# Fitting a nanobody to a bacterial nucleotidyltransferase domain

The surface this nanobody covers is made of a helix, a neighbouring strand and nearby loops, with exposed aromatic rings set among charged side chains. It belongs to a bacterial nucleotidyltransferase domain-containing protein.

Target: MTDRDRDIARQFKAVIERCGVPVVKLILYGSRARGDATDESDLDLMVVLESADPDFDEAVERVAWQVGFDSGIVVSTVVFTRDELEKSPLRCSPFVNTVQREGIAV

Starting nanobody: EVQLVESGGGLVQAGGSLRLSCAASGSTSNIREQRWYRQAPGKQRELVASILWSGDVKYVDSVKGRFTISRDNAENTLYLQMNSLKPEDTAVYYCWDLIKPGIHHHYWGQGTQVTVSS

The two are predicted to dock like this:
């Protein structure tokens, strides 16, 4: 993960928080977290929220679009609530396990 | 799945105008973002303009004020109106669609050539 990748993720986090999205944590994962990305790779973010709401999902999409466009990359997001990650079968999924293992908190 | 077909490219003199179209077919109900990209010979493909599901738009600085992205949801067609064309706008223009939910799926068109003569 480059300093540029971290700065983009931090900008994304700050903007969604200003929109009132209840962010618990933001995790950068995928090729940029592993260190095998190109400049054209997606910036993959797992957004962990306190609670679910369609308005939060739309805000996350809009901010990903804004930040991604301004940065010249695709910011790709997946959204989970804290309860989904701690109390549901998703906590055992290969995807979530991979993100927990290789992801970088922002 | 979505298939994208661009049209409307051609040869135009500097200062002229063209309107590009990108017709989408297939499962188009979940398009979340649409973009125009362009690629000049020997250069990397570059972002030109984007339109979000909400209708909000963004442009790169080099085309701002000259290009307008829009769409017709009834016709499933994305447009790029290009005015005040310059020789540096010469490129193959591609449309790009982002489909959600779940894993993001990106779909590309085949491209349409725009040539701006001085």
């Amino acid at each position: 993960m480059t300093d540029r990748d971290r700065d983009i993720a931090r900008q994304f986090k700050a903007v969604i928080e200003r929109c009132g999205v209840p962010v618990v944590k933001l995790i950068l994962y995928g090729s940029r977290a592993r260190g095998d990305a190109t400049d054209e790779s997606d910036l993959d973010l797992m957004v962990v929220l306190e609670s679910a709401d369609p308005d939060f999902d739309e805000a996350v999409e809009r901010v990903a679009w804004q930040v991604g466009f301004d940065s010249g990359i695709v910011v790709s997001t997946v959204v989970f609530t804290r309860d989904e990650l701690e109390k549901s079968p998703l906590r055992c999924s290969p995807f979530v396990n991979t993100v927990q293992r290789e992801g970088i908190a922002v | 799945e979505v298939q994208l077909v661009e049209s409307g490219g051609g040869l135009v003199q500097a200062g002229g105008s063209l309107r590009l179209s990108c017709a989408a077919s297939g499962s188009t109900s979940n398009i979340r973002e649409q973009r125009w990209y362009r690629q000049a010979p020997g250069k990397q493909r570059e972002l030109v303009a984007s339109i979000l599901w909400s209708g909000d738009v963004k442009y790169v600085d080099s085309v701002k004020g000259r290009f307008t992205i829009s769409r017709d949801n009834a016709e499933n067609t994305l447009y790029l109106q290009m005015n005040s064309l310059k020789p540096e706008d010469t490129a193959v223009y591609y449309c790009w669609d982002l489909i959600k939910p779940g894993i993001h799926h990106h779909y590309w068109g085949q491209g349409t050539q725009v040539t701006v003569s001085s």

The target's helix presents W65 and F69, flanked by E58, E61, R62 and D70, while its strand offers V74 and S76. Nanobody numbering is sequential, and each variant makes its swaps in the parent, the best design so far. Every structure and binding effect here comes from computation, not experiment.

## 1. L52I/K58L/Y59P

Could L52I/K58L/Y59P, all in CDR2, give the binder a tighter hold?

Result: No, the predicted hold is far looser.

In the parent, L52 rests against target R62 and W65, while K58 lies along target W65, Q66 and F69 and pairs with D70. Leucine cannot make that salt bridge, and proline may distort the backbone, but no reliable pose emerges to test either idea.

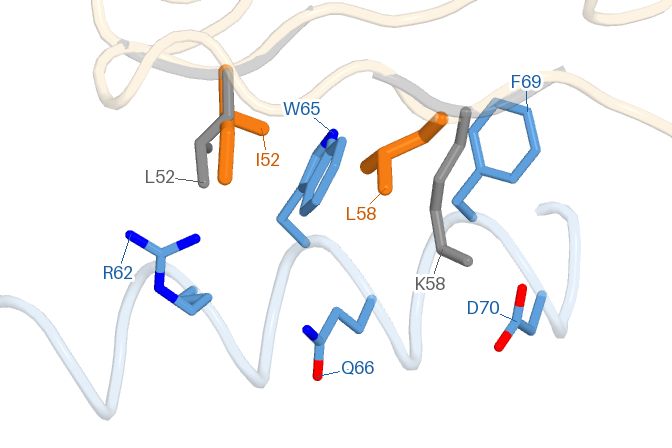
K58L and L52I overlaid on the parent's pose, with old side chains gray, new ones orange, and target R62, W65, Q66, F69 and D70 blue. Only one of the repeated predictions is pictured each time, with dashes for its possible hydrogen bonds; the text follows the consensus of the predictions, so the two can differ.

## 2. E33D/R35I/V57I

Briefly, what is the expected effect of E33D/R35I/V57I?

Result: It is expected to diminish binding greatly.

The parent's CDR1 residue E33 packs against and hydrogen-bonds to target W65, whereas binder R35 and V57 only graze the surface. The variant cannot be placed confidently; perhaps the shorter aspartate fails to reach the tryptophan.

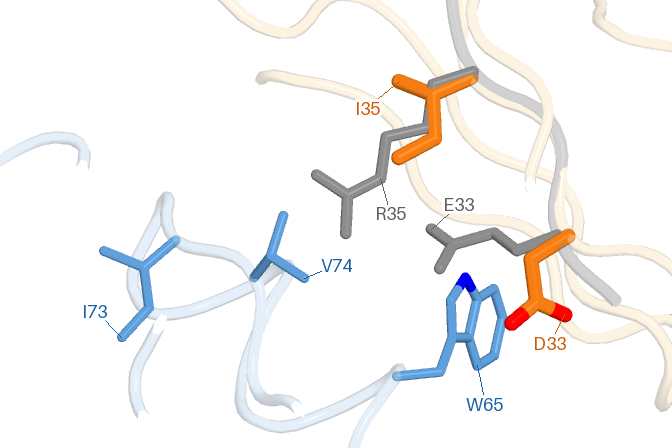
R35I and E33D overlaid on the parent's pose, beside target W65, I73 and V74.

## 3. R32K/S54V/V57E

Is it fair to say that R32K/S54V/V57E outperforms the parent?

Result: No, it is predicted to underperform badly.

R32 in CDR1 forms a salt bridge with target E61 in the parent. Lysine keeps the charge but lacks arginine's broad hydrogen-bonding tip. Without a dependable pose, the swaps at the lightly engaged binder positions 54 and 57 remain suspects too.

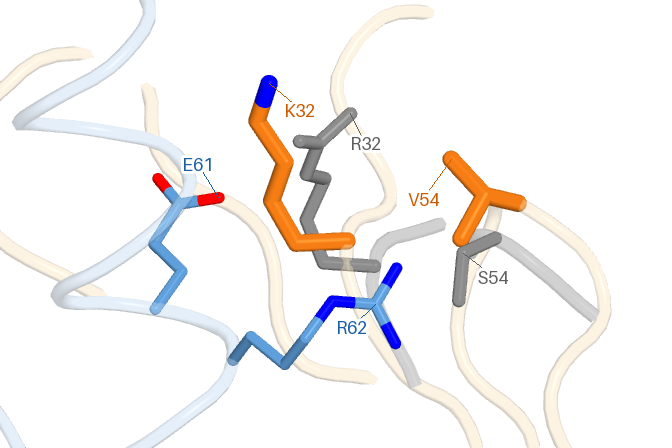
R32K and S54V with target E61 and R62.

## 4. H104Y/H106Q

Is the CDR3 variant H104Y/H106Q worth pursuing?

Result: Yes, it is predicted to bind far better and becomes the parent.

Binder H104 packs against and hydrogen-bonds to target S76; Y104 does both with target E61 instead, and binder K100 loses its salt bridge there. Q106 hydrogen-bonds to target D42, which H106 only brushes. Neutral donors seem to suit these carboxylates, though neither swap can be credited alone.

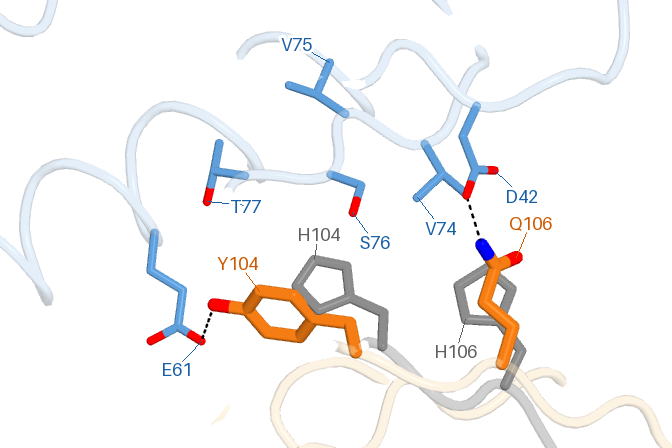
H104Y and H106Q with target D42, E61 and the strand from V74 to T77.

## 5. W53Y/L98Y

Does W53Y/L98Y strengthen or weaken the complex?

Result: It greatly weakens the modelled complex.

In the parent, W53 of CDR2 leans on target E58, and L98 of CDR3 makes no lasting contact. Tyrosine offers less ring surface than tryptophan, but the variant has no trustworthy pose, so the cause stays open.

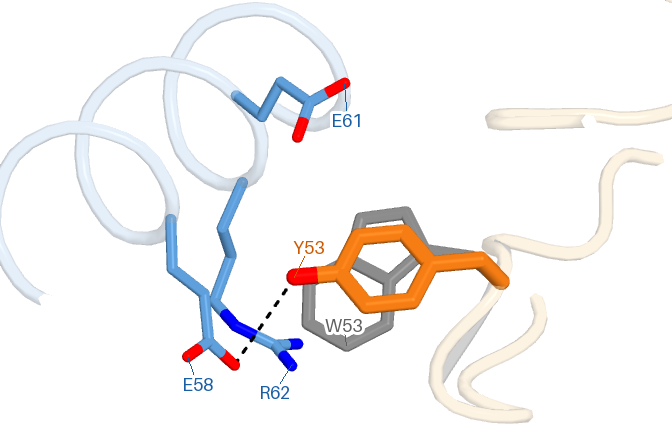
W53Y with target E58, E61 and R62.

## 6. L52N/S54V/Y104W

Could L52N/S54V/Y104W tighten the hold?

Result: No, the computed hold is much looser.

Binder N52 keeps leucine's contact with target W65 but loses R62, and W104 trades target E61 for S76. Binder V60 also leaves target F69. New contacts from binder W53 and K100 apparently fail to compensate.

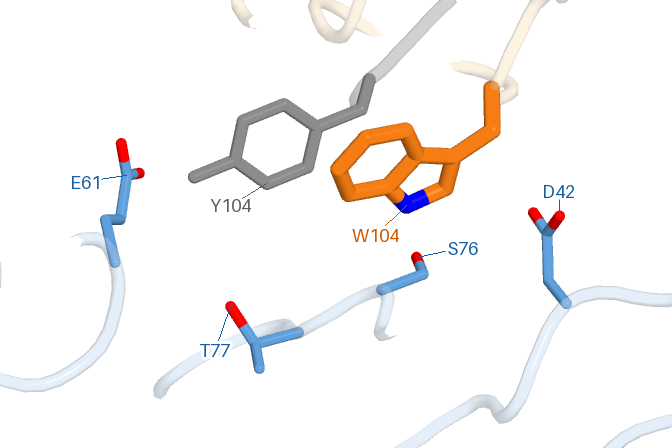
Y104W with target D42, E61, S76 and T77.

## 7. W53Y/L98Y/I103Y

What should we expect from W53Y/L98Y/I103Y?

Result: Binding is expected to fall sharply.

Binder Y53 hydrogen-bonds to target E58 where tryptophan packs, and CDR3 positions 98 and 103 stay unengaged. Lost packing may matter, but these modest changes hardly explain so large a drop.

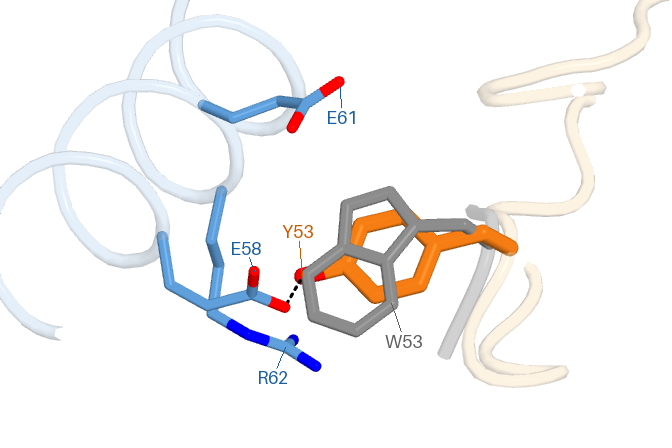
W53Y beside target E58, E61 and R62.

## 8. W53H/Q106Y

Can we say that W53H/Q106Y outperforms the parent?

Result: No, it is predicted to underperform.

Binder H53 exchanges packing against target E58 for a hydrogen bond to E61. Binder Y104 loses its own bond to that glutamate and settles against target S76. Since Y106 keeps the bond to target D42 and adds packing, the cost may lie in the rearrangement along the helix.

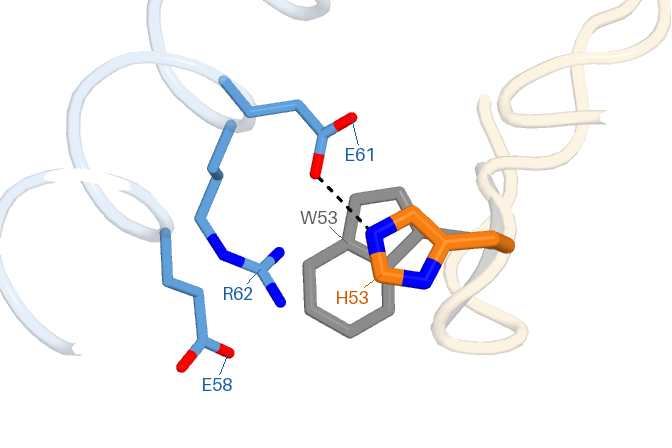
W53H with target E58, E61 and R62.

## 9. L52K/D56S/Y104D

Is L52K/D56S/Y104D worth taking further?

Result: No, its predicted binding is far worse.

No convincing pose is found, but the parent suggests a charge problem. D56S removes a salt bridge to target R62, L52K puts a positive charge beside that arginine, and Y104D puts a negative one near target E61.

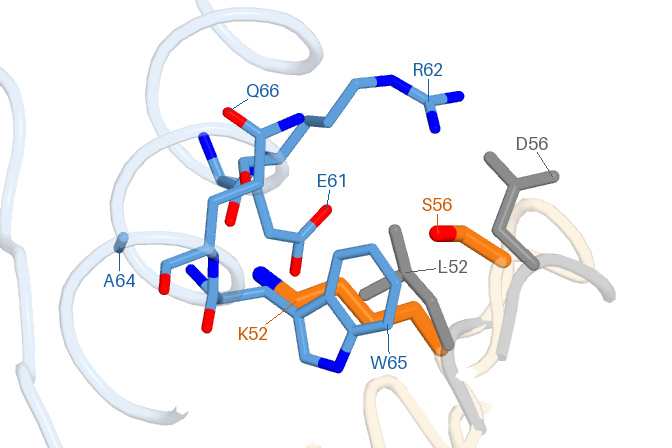
L52K and D56S overlaid on the parent's pose, near target E61, R62, W65 and Q66.

## 10. S50G/Y59P

Does S50G/Y59P make the complex stronger or weaker?

Result: Much weaker, by prediction.

The parent's S50 hydrogen-bonds to target W65 and touches F69, which binder Y59 only skims. Glycine removes the hydroxyl, and either swap could unsettle the CDR2 backbone, although the variant's placement is too uncertain to tell.

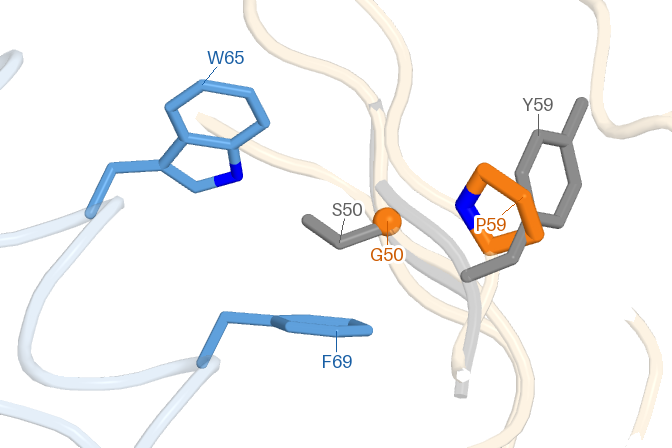
S50G and Y59P overlaid on the parent's pose, beside target W65 and F69.

## 11. V57T/L98Y

Could V57T/L98Y give a firmer grip?

Result: No, the predicted grip stays similar, and the parent is kept.

Unlike leucine, binder Y98 packs against target V74 and hydrogen-bonds to S76. Binder K100 regains its salt bridge with target E61, while position 57 stays peripheral. Extra contacts need not bring a net gain.

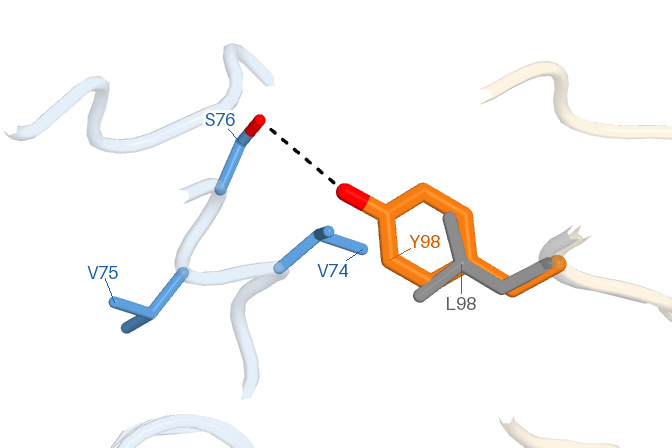
L98Y with target V74, V75 and S76.

## 12. V57T/L98Y/I103Y

In short, what should V57T/L98Y/I103Y do to binding?

Result: It is expected to have essentially no effect, so the parent stays.

Binder Y98 again meets target V74, while Y103, like isoleucine, finds no stable partner. Only I103Y separates this from variant 11, so that swap looks neutral here.

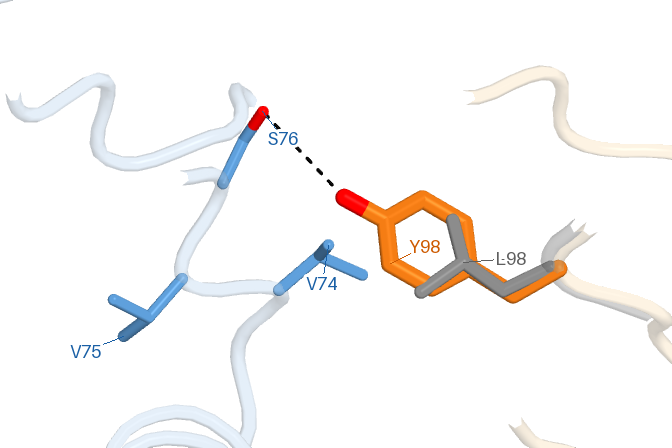
L98Y beside target V74, V75 and S76.

## 13. W53Y/V57T/I103Y

Is it true that W53Y/V57T/I103Y beats the parent?

Result: No, its computed binding is worse.

The ring at binder position 53 shifts from target E58 to E61, and Y103 reaches target F95. Variant 12 tolerates V57T and I103Y, which casts suspicion on W53Y, but it also carries L98Y, so the comparison is imperfect.

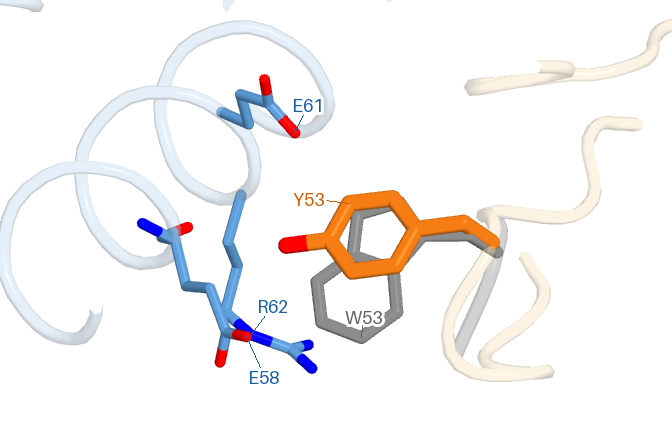
W53Y near target E58, E61 and R62.

## 14. D56N/Y59M

Is D56N/Y59M worth pursuing?

Result: No, it is predicted to bind far worse.

Binder N56 still lies against target W65 but loses the salt bridge to R62. M59, like tyrosine, only grazes target F69, and binder V60 loses contact with that ring. These losses plausibly outweigh the restored pairing of binder K100 with target E61.

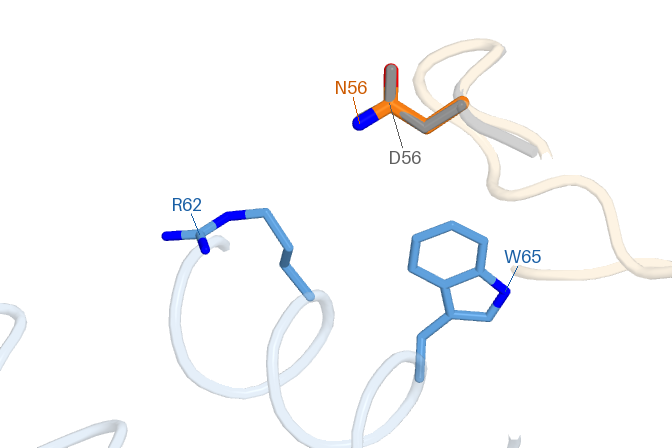
D56N with target R62 and W65.

## 15. L52G/V57T/Y104W

Does L52G/V57T/Y104W strengthen or weaken the complex?

Result: It is predicted to weaken it severely.

Glycine removes the side chain that covers target R62 and W65, and tryptophan lacks the hydroxyl that tyrosine can offer target E61. Either could contribute, but there is no credible pose to inspect.

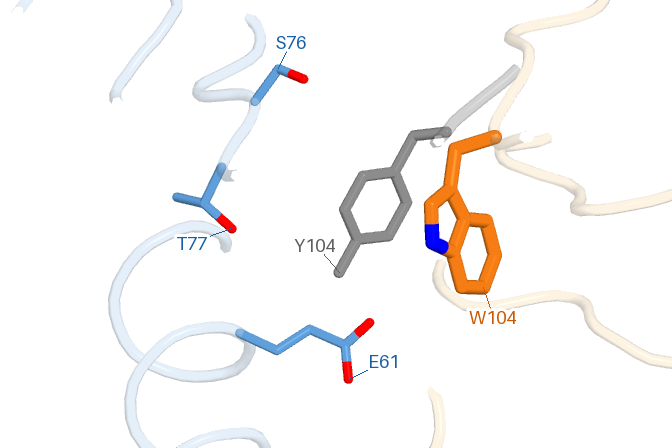
Y104W overlaid on the parent's pose, near target E61, S76 and T77.

## 16. W53Y/L98Y/P101R

Could W53Y/L98Y/P101R give the binder a tighter hold?

Result: Yes, the predicted hold is tighter, and this becomes the parent.

Where W53 packs against target E58, Y53 hydrogen-bonds to it and rests on target E61. Binder Y98 gains contact with target V74. Only P101R distinguishes this from variant 5, so it makes the difference in this background. Yet neither proline nor arginine steadily touches the target, so direct contacts do not explain why. Freeing the CDR3 backbone or adding positive charge near an acidic surface might help.

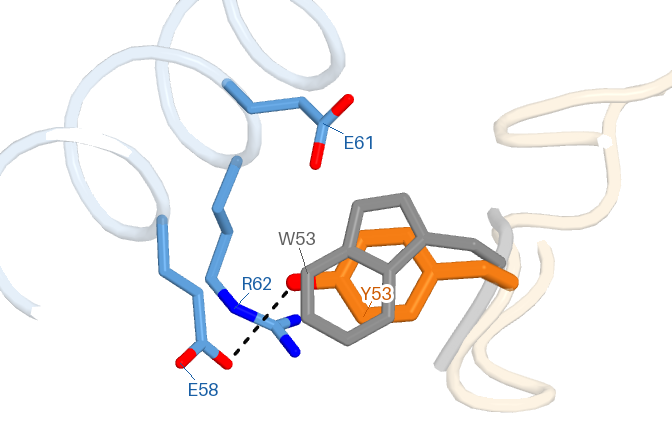
W53Y alongside target E58, E61 and R62.

## 17. D56N/K58D

What effect on binding do we expect from D56N/K58D?

Result: It is expected to diminish binding greatly.

The binder adopts a different pose, with N56 against target F95 and D58 against target P94. The parent's salt bridges from these positions to target R62 and D70 are gone, suggesting that they help keep CDR2 on the helix.

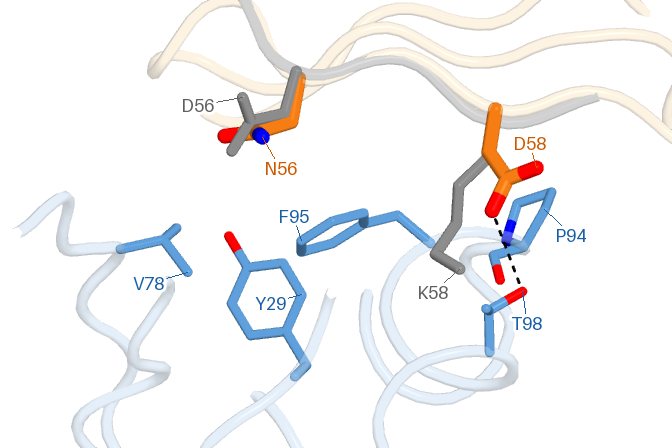
K58D and D56N with the parent overlaid on the new pose, near target Y29, V78, P94, F95 and T98.

## What this target wants

The best design is variant 16, which carries W53Y/L98Y/P101R/H104Y/H106Q relative to the start. It is predicted to bind far better than the starting nanobody, with a confidently modelled interface.

Final nanobody: EVQLVESGGGLVQAGGSLRLSCAASGSTSNIREQRWYRQAPGKQRELVASILYSGDVKYVDSVKGRFTISRDNAENTLYLQMNSLKPEDTAVYYCWDYIKRGIYHQYWGQGTQVTVSS

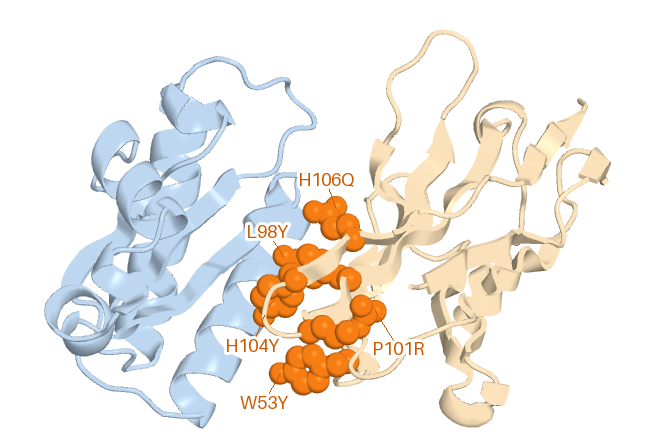
The whole final complex, with the target pale blue, the binder pale orange, and side chains that differ from the start as orange spheres.

The predictions favor keeping the cover over the target's aromatic pair: binder E33, S50, L52, D56 and K58 around W65, and binder L47, S50, K58 and V60 against F69. That means a small hydroxyl at 50, a hydrophobic side chain at 52, and complementary charges, with binder R32, D56 and K58 facing target E61, R62 and D70 respectively.

In CDR3, they favor neutral hydrogen-bond donors, Y104 and Q106 together, for target E61 and D42. The binder's aromatic W96 and Y98 cover target V74, though Y98 shows no clear benefit of its own. Tyrosine at binder position 53 is favored only alongside both Y98 and R101.

The predictions argue against variants that neutralize or reverse the CDR2 charges, replace L52, put glycine or proline into CDR2, or alter the CDR1 contacts. Because these swaps come in groups, the warnings apply most firmly to the combinations tried.